A phenylalanine in a loop, just past the end of a helix, is the landmark of this site on a bacterial DUF1476 domain-containing protein. Around it lie a leucine and a proline from the same loop, and a mix of oily and charged side chains from the nearby helices.

The target sequence is: MTGFEDREKSEEAKFRHQQELAFKIRNRRNKLFGLWIAREHLGLDEKAALEYAKDVVMADFELPGDHDMLEKVKQDLAAHGKQLSDHLLRKHLEECEQQARAQVMAE

The starting design, a 72-residue minibinder with two helices joined by a loop, is: SLAALRAEDQGYKAEEDAIEAVVNEILRQAKKPGDSGKEFYELLKKLYIYVRMYFAVHRRRQRVQRKIKAAQ

This is the structural model for those sequences.
């Protein structure tokens, strides 16, 4: 337990030295991407789209193993009978990153 | 010794389990409907910290497990 608490404080210090801006941009990017998928391809209303976007953001943090946000999105689309090309998905993710950067920098 | 390595492996397993429990509780809190503002962002920061802790412990455990395999 003592080592556990010390490790937590060490990781907090590392996070403060990391690019907090990059962290904000990544999470905003994932939120915007999730909203796009929810609205354009899953047919969700605004409330449900916001909750889906939270799920997309959370995908980066799920344990165990190699989970990533794009694999979650592909699985969700497949469950709704949809398949989007990797090219389309990555293109829109790049557009979302550009929007996220502009939004976070304006704050 | 092999016995010392197995004790070390069990210690890391206990740490992994404790961290995973914290991660799962934070995930549960973050999935609550409605809030996507500052409080959600603070939960994401905490998640990031604990996920990094999990994988640091996991890598150490994998090293111990490789030593156990080599000693058998």
């Amino acid at each position: 337990m003592t080592g556990f608490e010390d490790r937590e404080k060490s990781e907090e210090a590392k996070f403060r030295h990391q690019q907090e801006l990059a962290f904000k941009i990544r999470n905003r990017r994932n939120k915007l991407f999730g909203l796009w998928i929810a609205r354009e391809h899953l047919g969700l209303d605004e409330k449900a789209a916001l909750e889906y976007a939270k799920d997309v953001v959370m995908a980066d943090f799920e344990l165990p193993g190699d989970h990533d946000m794009l694999e979650k999105v592909k699985q969700d689309l497949a469950a709704h009978g949809k398949q989007l090309s990797d090219h389309l998905l990555r293109k829109h993710l790049e557009e979302c990153e550009q929007q996220a950067r502009a939004q976070v920098m304006a704050e | 010794s092999l016995a010392a390595l197995r004790a070390e492996d069990q210690g890391y397993k206990a740490e992994e389990d404790a961290i995973e429990a914290v991660v799962n509780e934070i995930l549960r809190q973050a999935k609550k409907p409605g809030d996507s503002g500052k409080e959600f962002y603070e939960l994401l920061k905490k998640l990031y910290i604990y996920v990094r802790m999990y994988f640091a412990v996991h890598r150490r455990r994998q090293r111990v497990q490789r030593k156990i395999k080599a000693a058998q």

Every structure and binding outcome here is a computed prediction, and none comes from an experiment. Each mutant is made from, and compared with, the working design, meaning the best so far.

What is the expected effect of L47F with F55L? Both sit on the binder's second helix, where L47 rests against target F61 and F55 against target L63.

The pair is expected to diminish binding and is dropped. F47 still meets target F61, but L55 has no steady partner. The binder shifts, bringing its S36 against the target while its L44 loses target V57 and its Y54 loses target L63. The lost packing may be the cost, though neither mutation can be blamed alone.

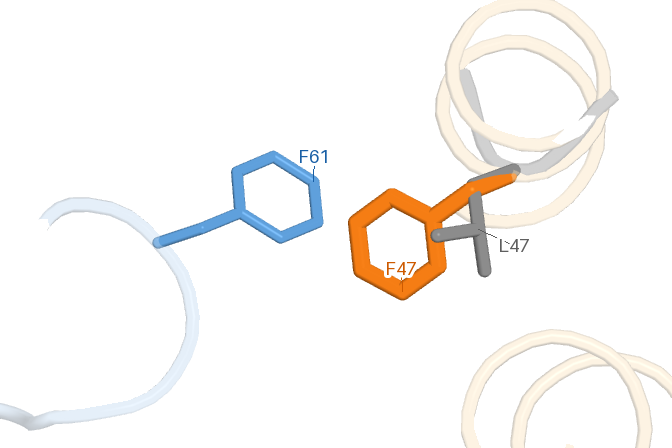
L47F beside target F61, with the old binder laid onto the new pose, the old side chain gray, the new one orange and the target residue blue. These views use one predicted model apiece and draw its polar contacts as dashes; the text follows the consensus of the predictions, so the two can differ.

Should R52Y, which removes the second helix's salt bridge to target E11, make binding worse?

No, predicted binding is about the same, and the working design stands. The tyrosine lies against target E11, and binder I49 picks up target E8. Either the salt bridge is worth little or the new packing makes up for it.

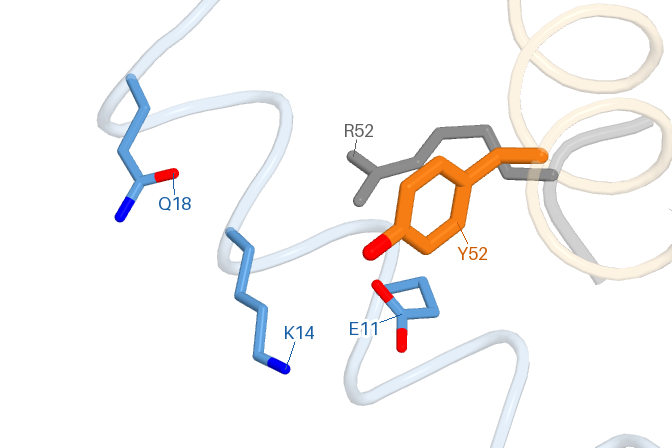
R52Y with target E11, K14 and Q18.

Could K31F give the binder a tighter hold? This first-helix lysine only grazes target E62.

No, the modelled hold is looser, so the lysine stays. The ring settles among target K31, A53, K54 and V57, and the binder moves. Other contacts form, but binder V23, A30 and K32 lose target L63, M58 and K54 respectively. Accommodating the ring seems to cost more than it returns.

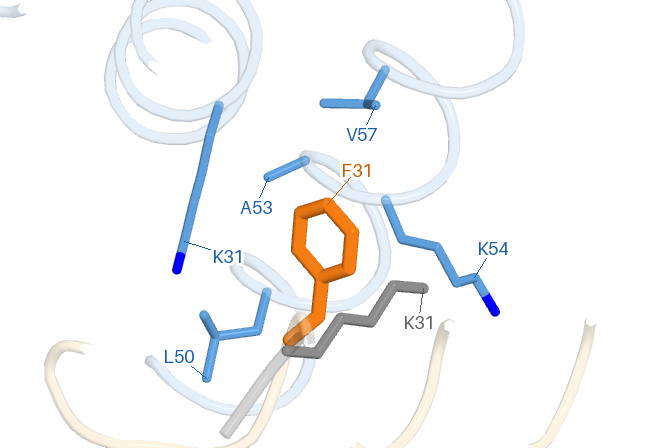
K31F with target K31, L50, A53, K54 and V57, the old binder laid onto the new pose.

How are R52N and F55V together expected to affect binding? They replace the arginine paired with target E11 and the ring resting on target L63.

They are expected to have no real effect and are not kept. N52 hardly reaches target E11 and V55 makes no lasting contact, while binder V51 gains target L63. Neither original side chain appears essential.

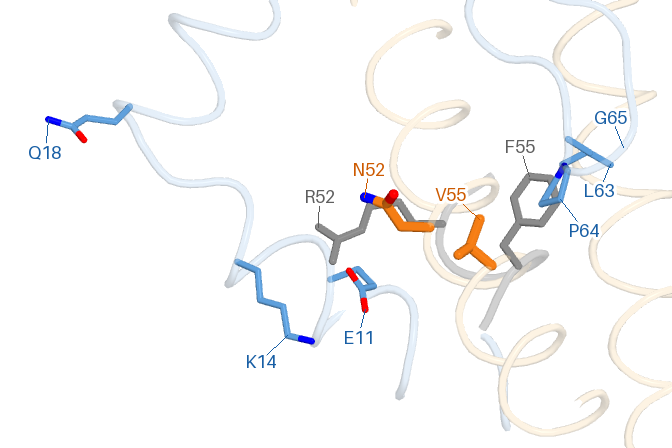
R52N and F55V with target E11, K14, Q18, L63, P64 and G65.

Should the mutant carrying F40E and R52E bind worse than the working design? Binder F40, early in the second helix, lies against target K54, V57 and M58, and binder R52 pairs with target E11.

Yes, it is predicted to bind far worse and is discarded. No reliable arrangement of the complex emerges, so there are no contacts to read. A charge on an oily patch and an acid facing target E11 are both plausible causes, and this mutant cannot separate them.

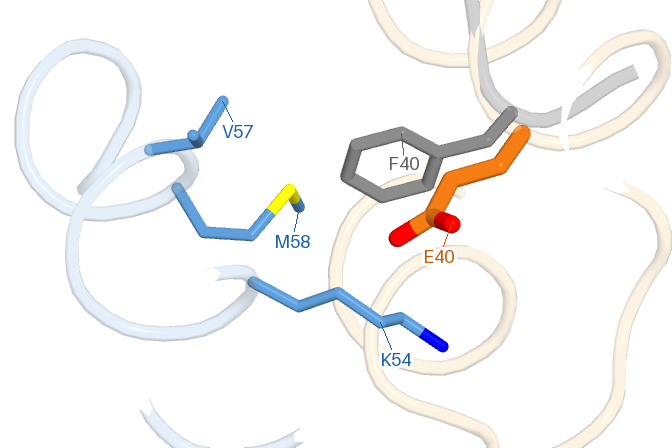
F40E with target K54, V57 and M58, the mutant laid onto the earlier design's pose.

Could L27K tighten the hold? The leucine, on the first helix, leans on target M58.

Yes, the predicted hold is tighter, and L27K joins the working design. The lysine forms a salt bridge with target E62 and a hydrogen bond to the backbone of target F61. Binder I49 and V51 also gain target E8 and L63 respectively. A long side chain with a positive tip probably suits this spot, where oily surface gives way to an acidic loop.

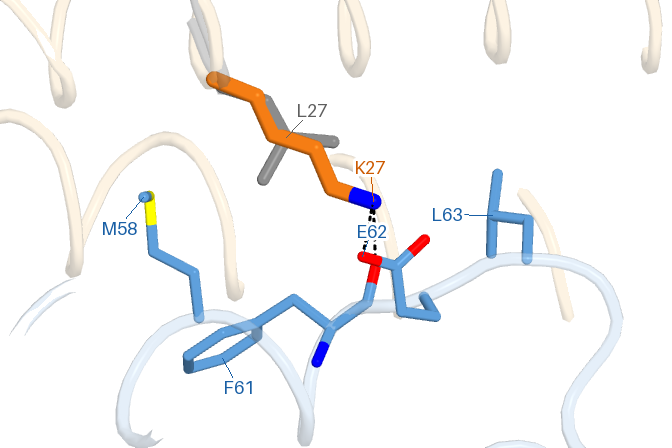
L27K with target M58, F61, E62 and L63.

What should G37D with F40W do to binding? On the second helix, G37 has no regular partner, while F40 covers target K54, V57 and M58.

Binding is expected to stay much as it is, and neither is adopted. W40 covers the same three residues, and D37 makes no steady contact. The patch apparently has room for a larger ring without rewarding it.

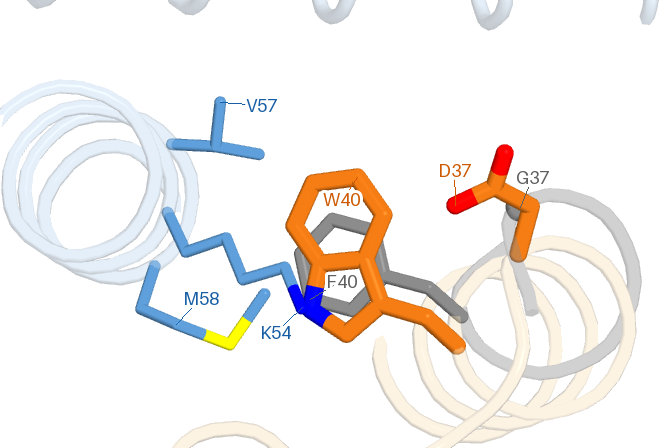
F40W and G37D with target K54, V57 and M58.

Is Y48Q likely to weaken binding? This second-helix tyrosine touches target F15, F23 and F61 and hydrogen-bonds to target Q19.

No, the prediction is about level with the working design, which is unchanged. Glutamine keeps only target F23, and the binder's first helix loses contacts with target F4 and R7. The contacts do not explain why these losses cost so little.

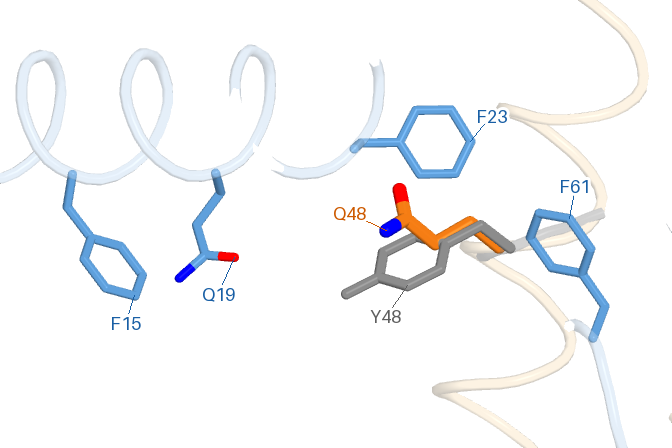
Y48Q with target F15, Q19, F23 and F61.

Might K45E with V51M strengthen the grip? On the second helix, K45 lies along target F15 and F23, and V51 meets target F61 and L63.

No, the computed grip is looser, and both are set aside. M51 keeps the valine's partners, but E45 only brushes target F23 and K24, and the first helix loses contacts with target F4 and R7. Glutamate may cover aromatic rings less well than lysine's longer carbon chain, although the bulkier methionine could also be responsible.

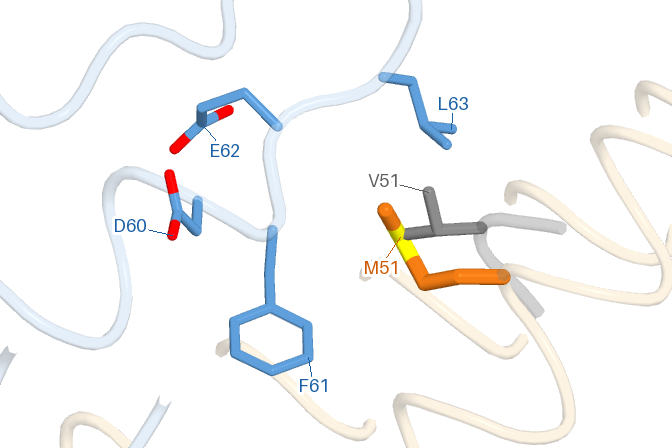
V51M with target D60, F61, E62 and L63.

What effect is expected from A30Y, at a first-helix alanine that touches target M58?

Essentially none is expected, so the alanine remains. The tyrosine reaches target K54 as well as M58, and binder Y48 packs against target Q19. The larger side chain seems to fit, but extra contact need not be useful contact.

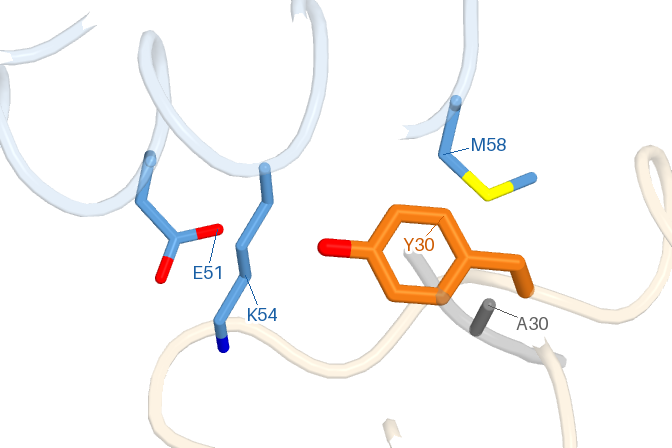
A30Y with target E51, K54 and M58.

Should Y48Q combined with F55K bind worse? Binder Y48 contacts target F15, Q19, F23 and F61, and binder F55 sits on target L63.

No, this mutant is predicted to bind better, and both mutations are carried forward. Q48 keeps target F23, K55 lies against target P64, and binder D35 gains a backbone hydrogen bond to target K54, while first-helix contacts with target F4 and R7 are lost. Since Y48Q alone is neutral, the gain probably comes from F55K or from the pairing. Lysine may offer its carbon chain to the proline while leaving its charge in water near an acidic loop.

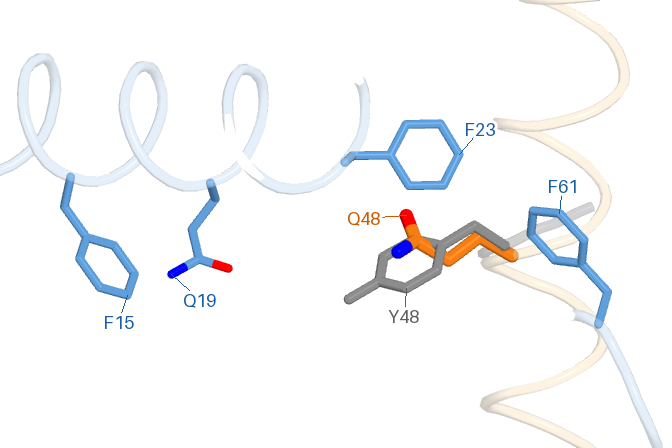
Y48Q in the double mutant, with target F15, Q19, F23 and F61.

Could F40Y, which adds a hydroxyl to the ring covering target K54, V57 and M58, give a tighter hold?

No, a looser hold is predicted, and phenylalanine stays. Y40 retains only target M58, and binder A30 and D35 lose their backbone hydrogen bonds to target K54. Because tryptophan is tolerated here, the likely trouble is the polar group at the ring's tip more than its size.

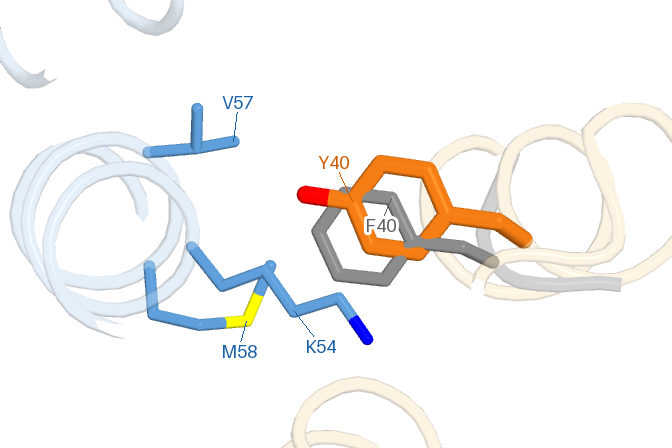
F40Y with target K54, V57 and M58.

What is expected of K32D with L44Y? K32, in the binder's loop, makes a backbone hydrogen bond to target K54, and L44, on the second helix, nestles among target F23, N27, V57 and F61.

Binding is expected to fall sharply, and the pair is rejected. The binder cannot be placed with any confidence. Tyrosine may overfill the leucine's pocket, or aspartate may unsettle the binder's loop, but neither is tested alone.

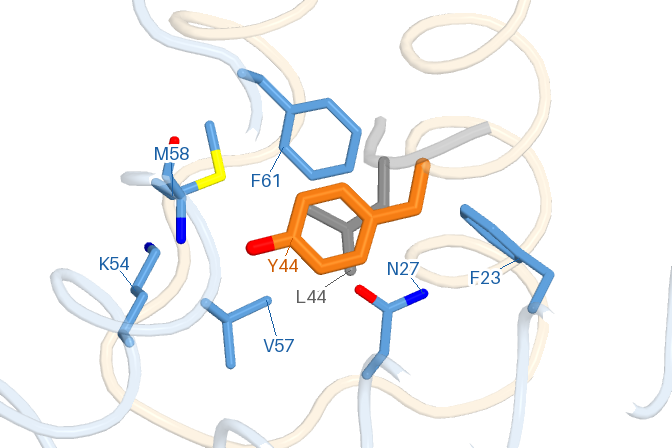
L44Y with target F23, N27, K54, V57, M58 and F61.

Would K32R, at that same loop position bonded to target K54, bind worse?

No, its computed binding is about the same, and the lysine is retained. Arginine preserves the hydrogen bond, as seems reasonable for a backbone contact and a swap that keeps the charge.

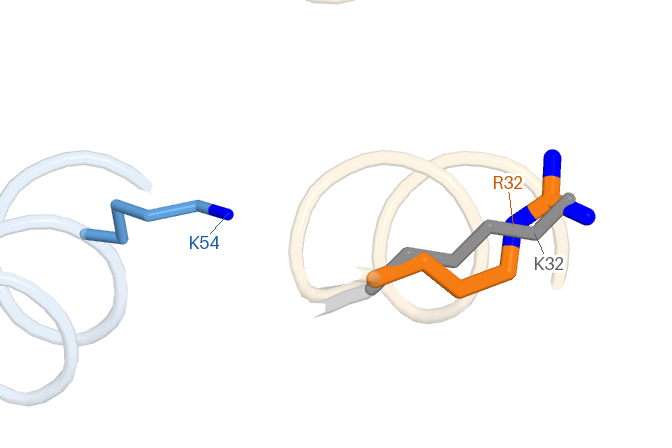
K32R with target K54.

Can D35V firm up the hold? This aspartate in the binder's loop also makes a backbone hydrogen bond to target K54.

Yes, the modelled hold is tighter, and D35V enters the working design. Yet valine only skims target K54, and binder A30 and K32 lose their backbone bonds to it too. The contacts do not account for the gain. Removing a negative charge or changing the loop's preferred shape might contribute.

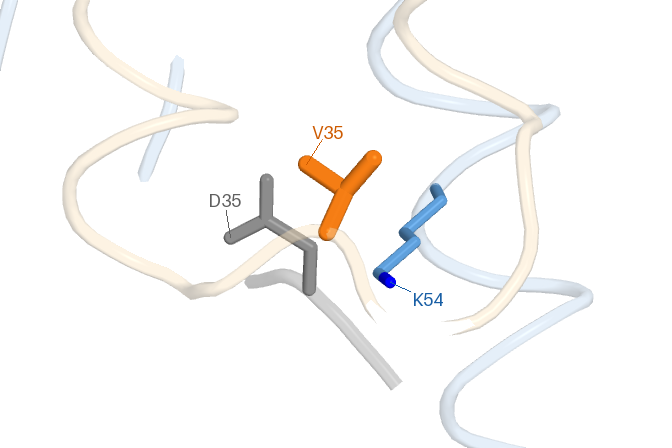
D35V with target K54.

What is Y41E expected to do to binding? The tyrosine, on the second helix, rests against target F23 and K24.

It is expected to make little difference and is not taken up. E41 finds no steady partner, and binder K45 loses target F23. This suggests that the tyrosine's packing is dispensable.

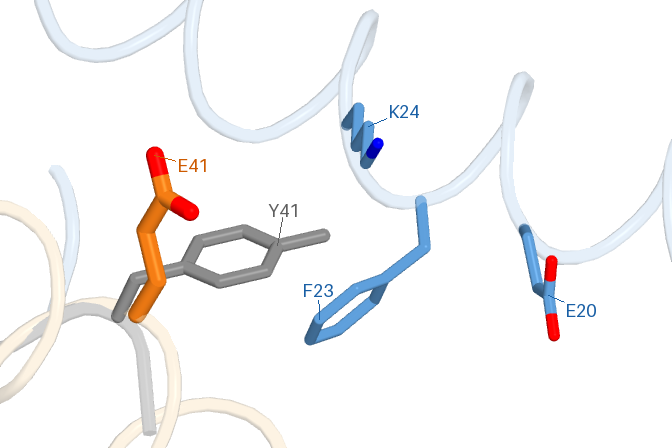
Y41E with target E20, F23 and K24.

Which design comes out best overall?

It carries L27K, D35V, Y48Q and F55K, and is predicted to bind far better than the start, with a confidently modelled interface.

Its sequence is: SLAALRAEDQGYKAEEDAIEAVVNEIKRQAKKPGVSGKEFYELLKKLQIYVRMYKAVHRRRQRVQRKIKAAQ

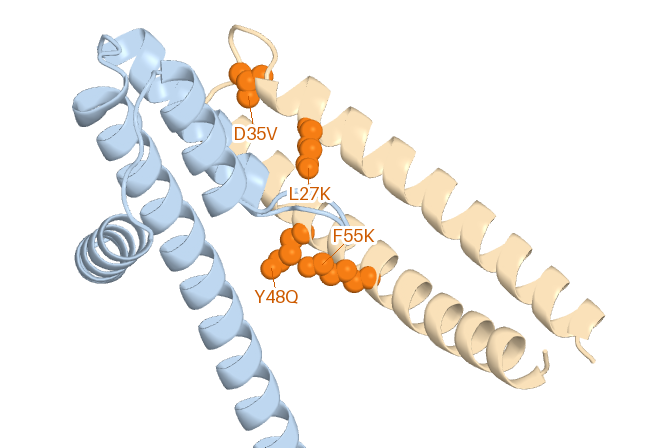
The whole final complex, with the target pale blue, the binder pale orange and the side chains that differ from the start as orange spheres.

What does this target want from a binder?

The predictions favor a well-fitted hydrophobic core on the second helix. Binder F40 covers target K54, V57 and M58, binder L44 sits among target F23, N27, V57 and F61, and binder L47 and V51 meet target F61. Position 40 suits phenylalanine or tryptophan, and the best design keeps aliphatic side chains of modest size at the other three.

Around that core, the predictions favor lysines facing the target's acidic loop: binder K27 at the backbone of target F61 and, in company with Q48, binder K55 on target P64. They also prefer valine to aspartate at binder position 35, while positions 30, 41, 48 and 52 tolerate quite different side chains.

They disfavor tyrosine at binder position 40 and phenylalanine at 31. Acids at 32, 40, 45 or 52 and bulkier side chains at 44, 47 or 51 also deserve caution, though each appears only in a double mutant with weaker predicted binding, so its own share is uncertain.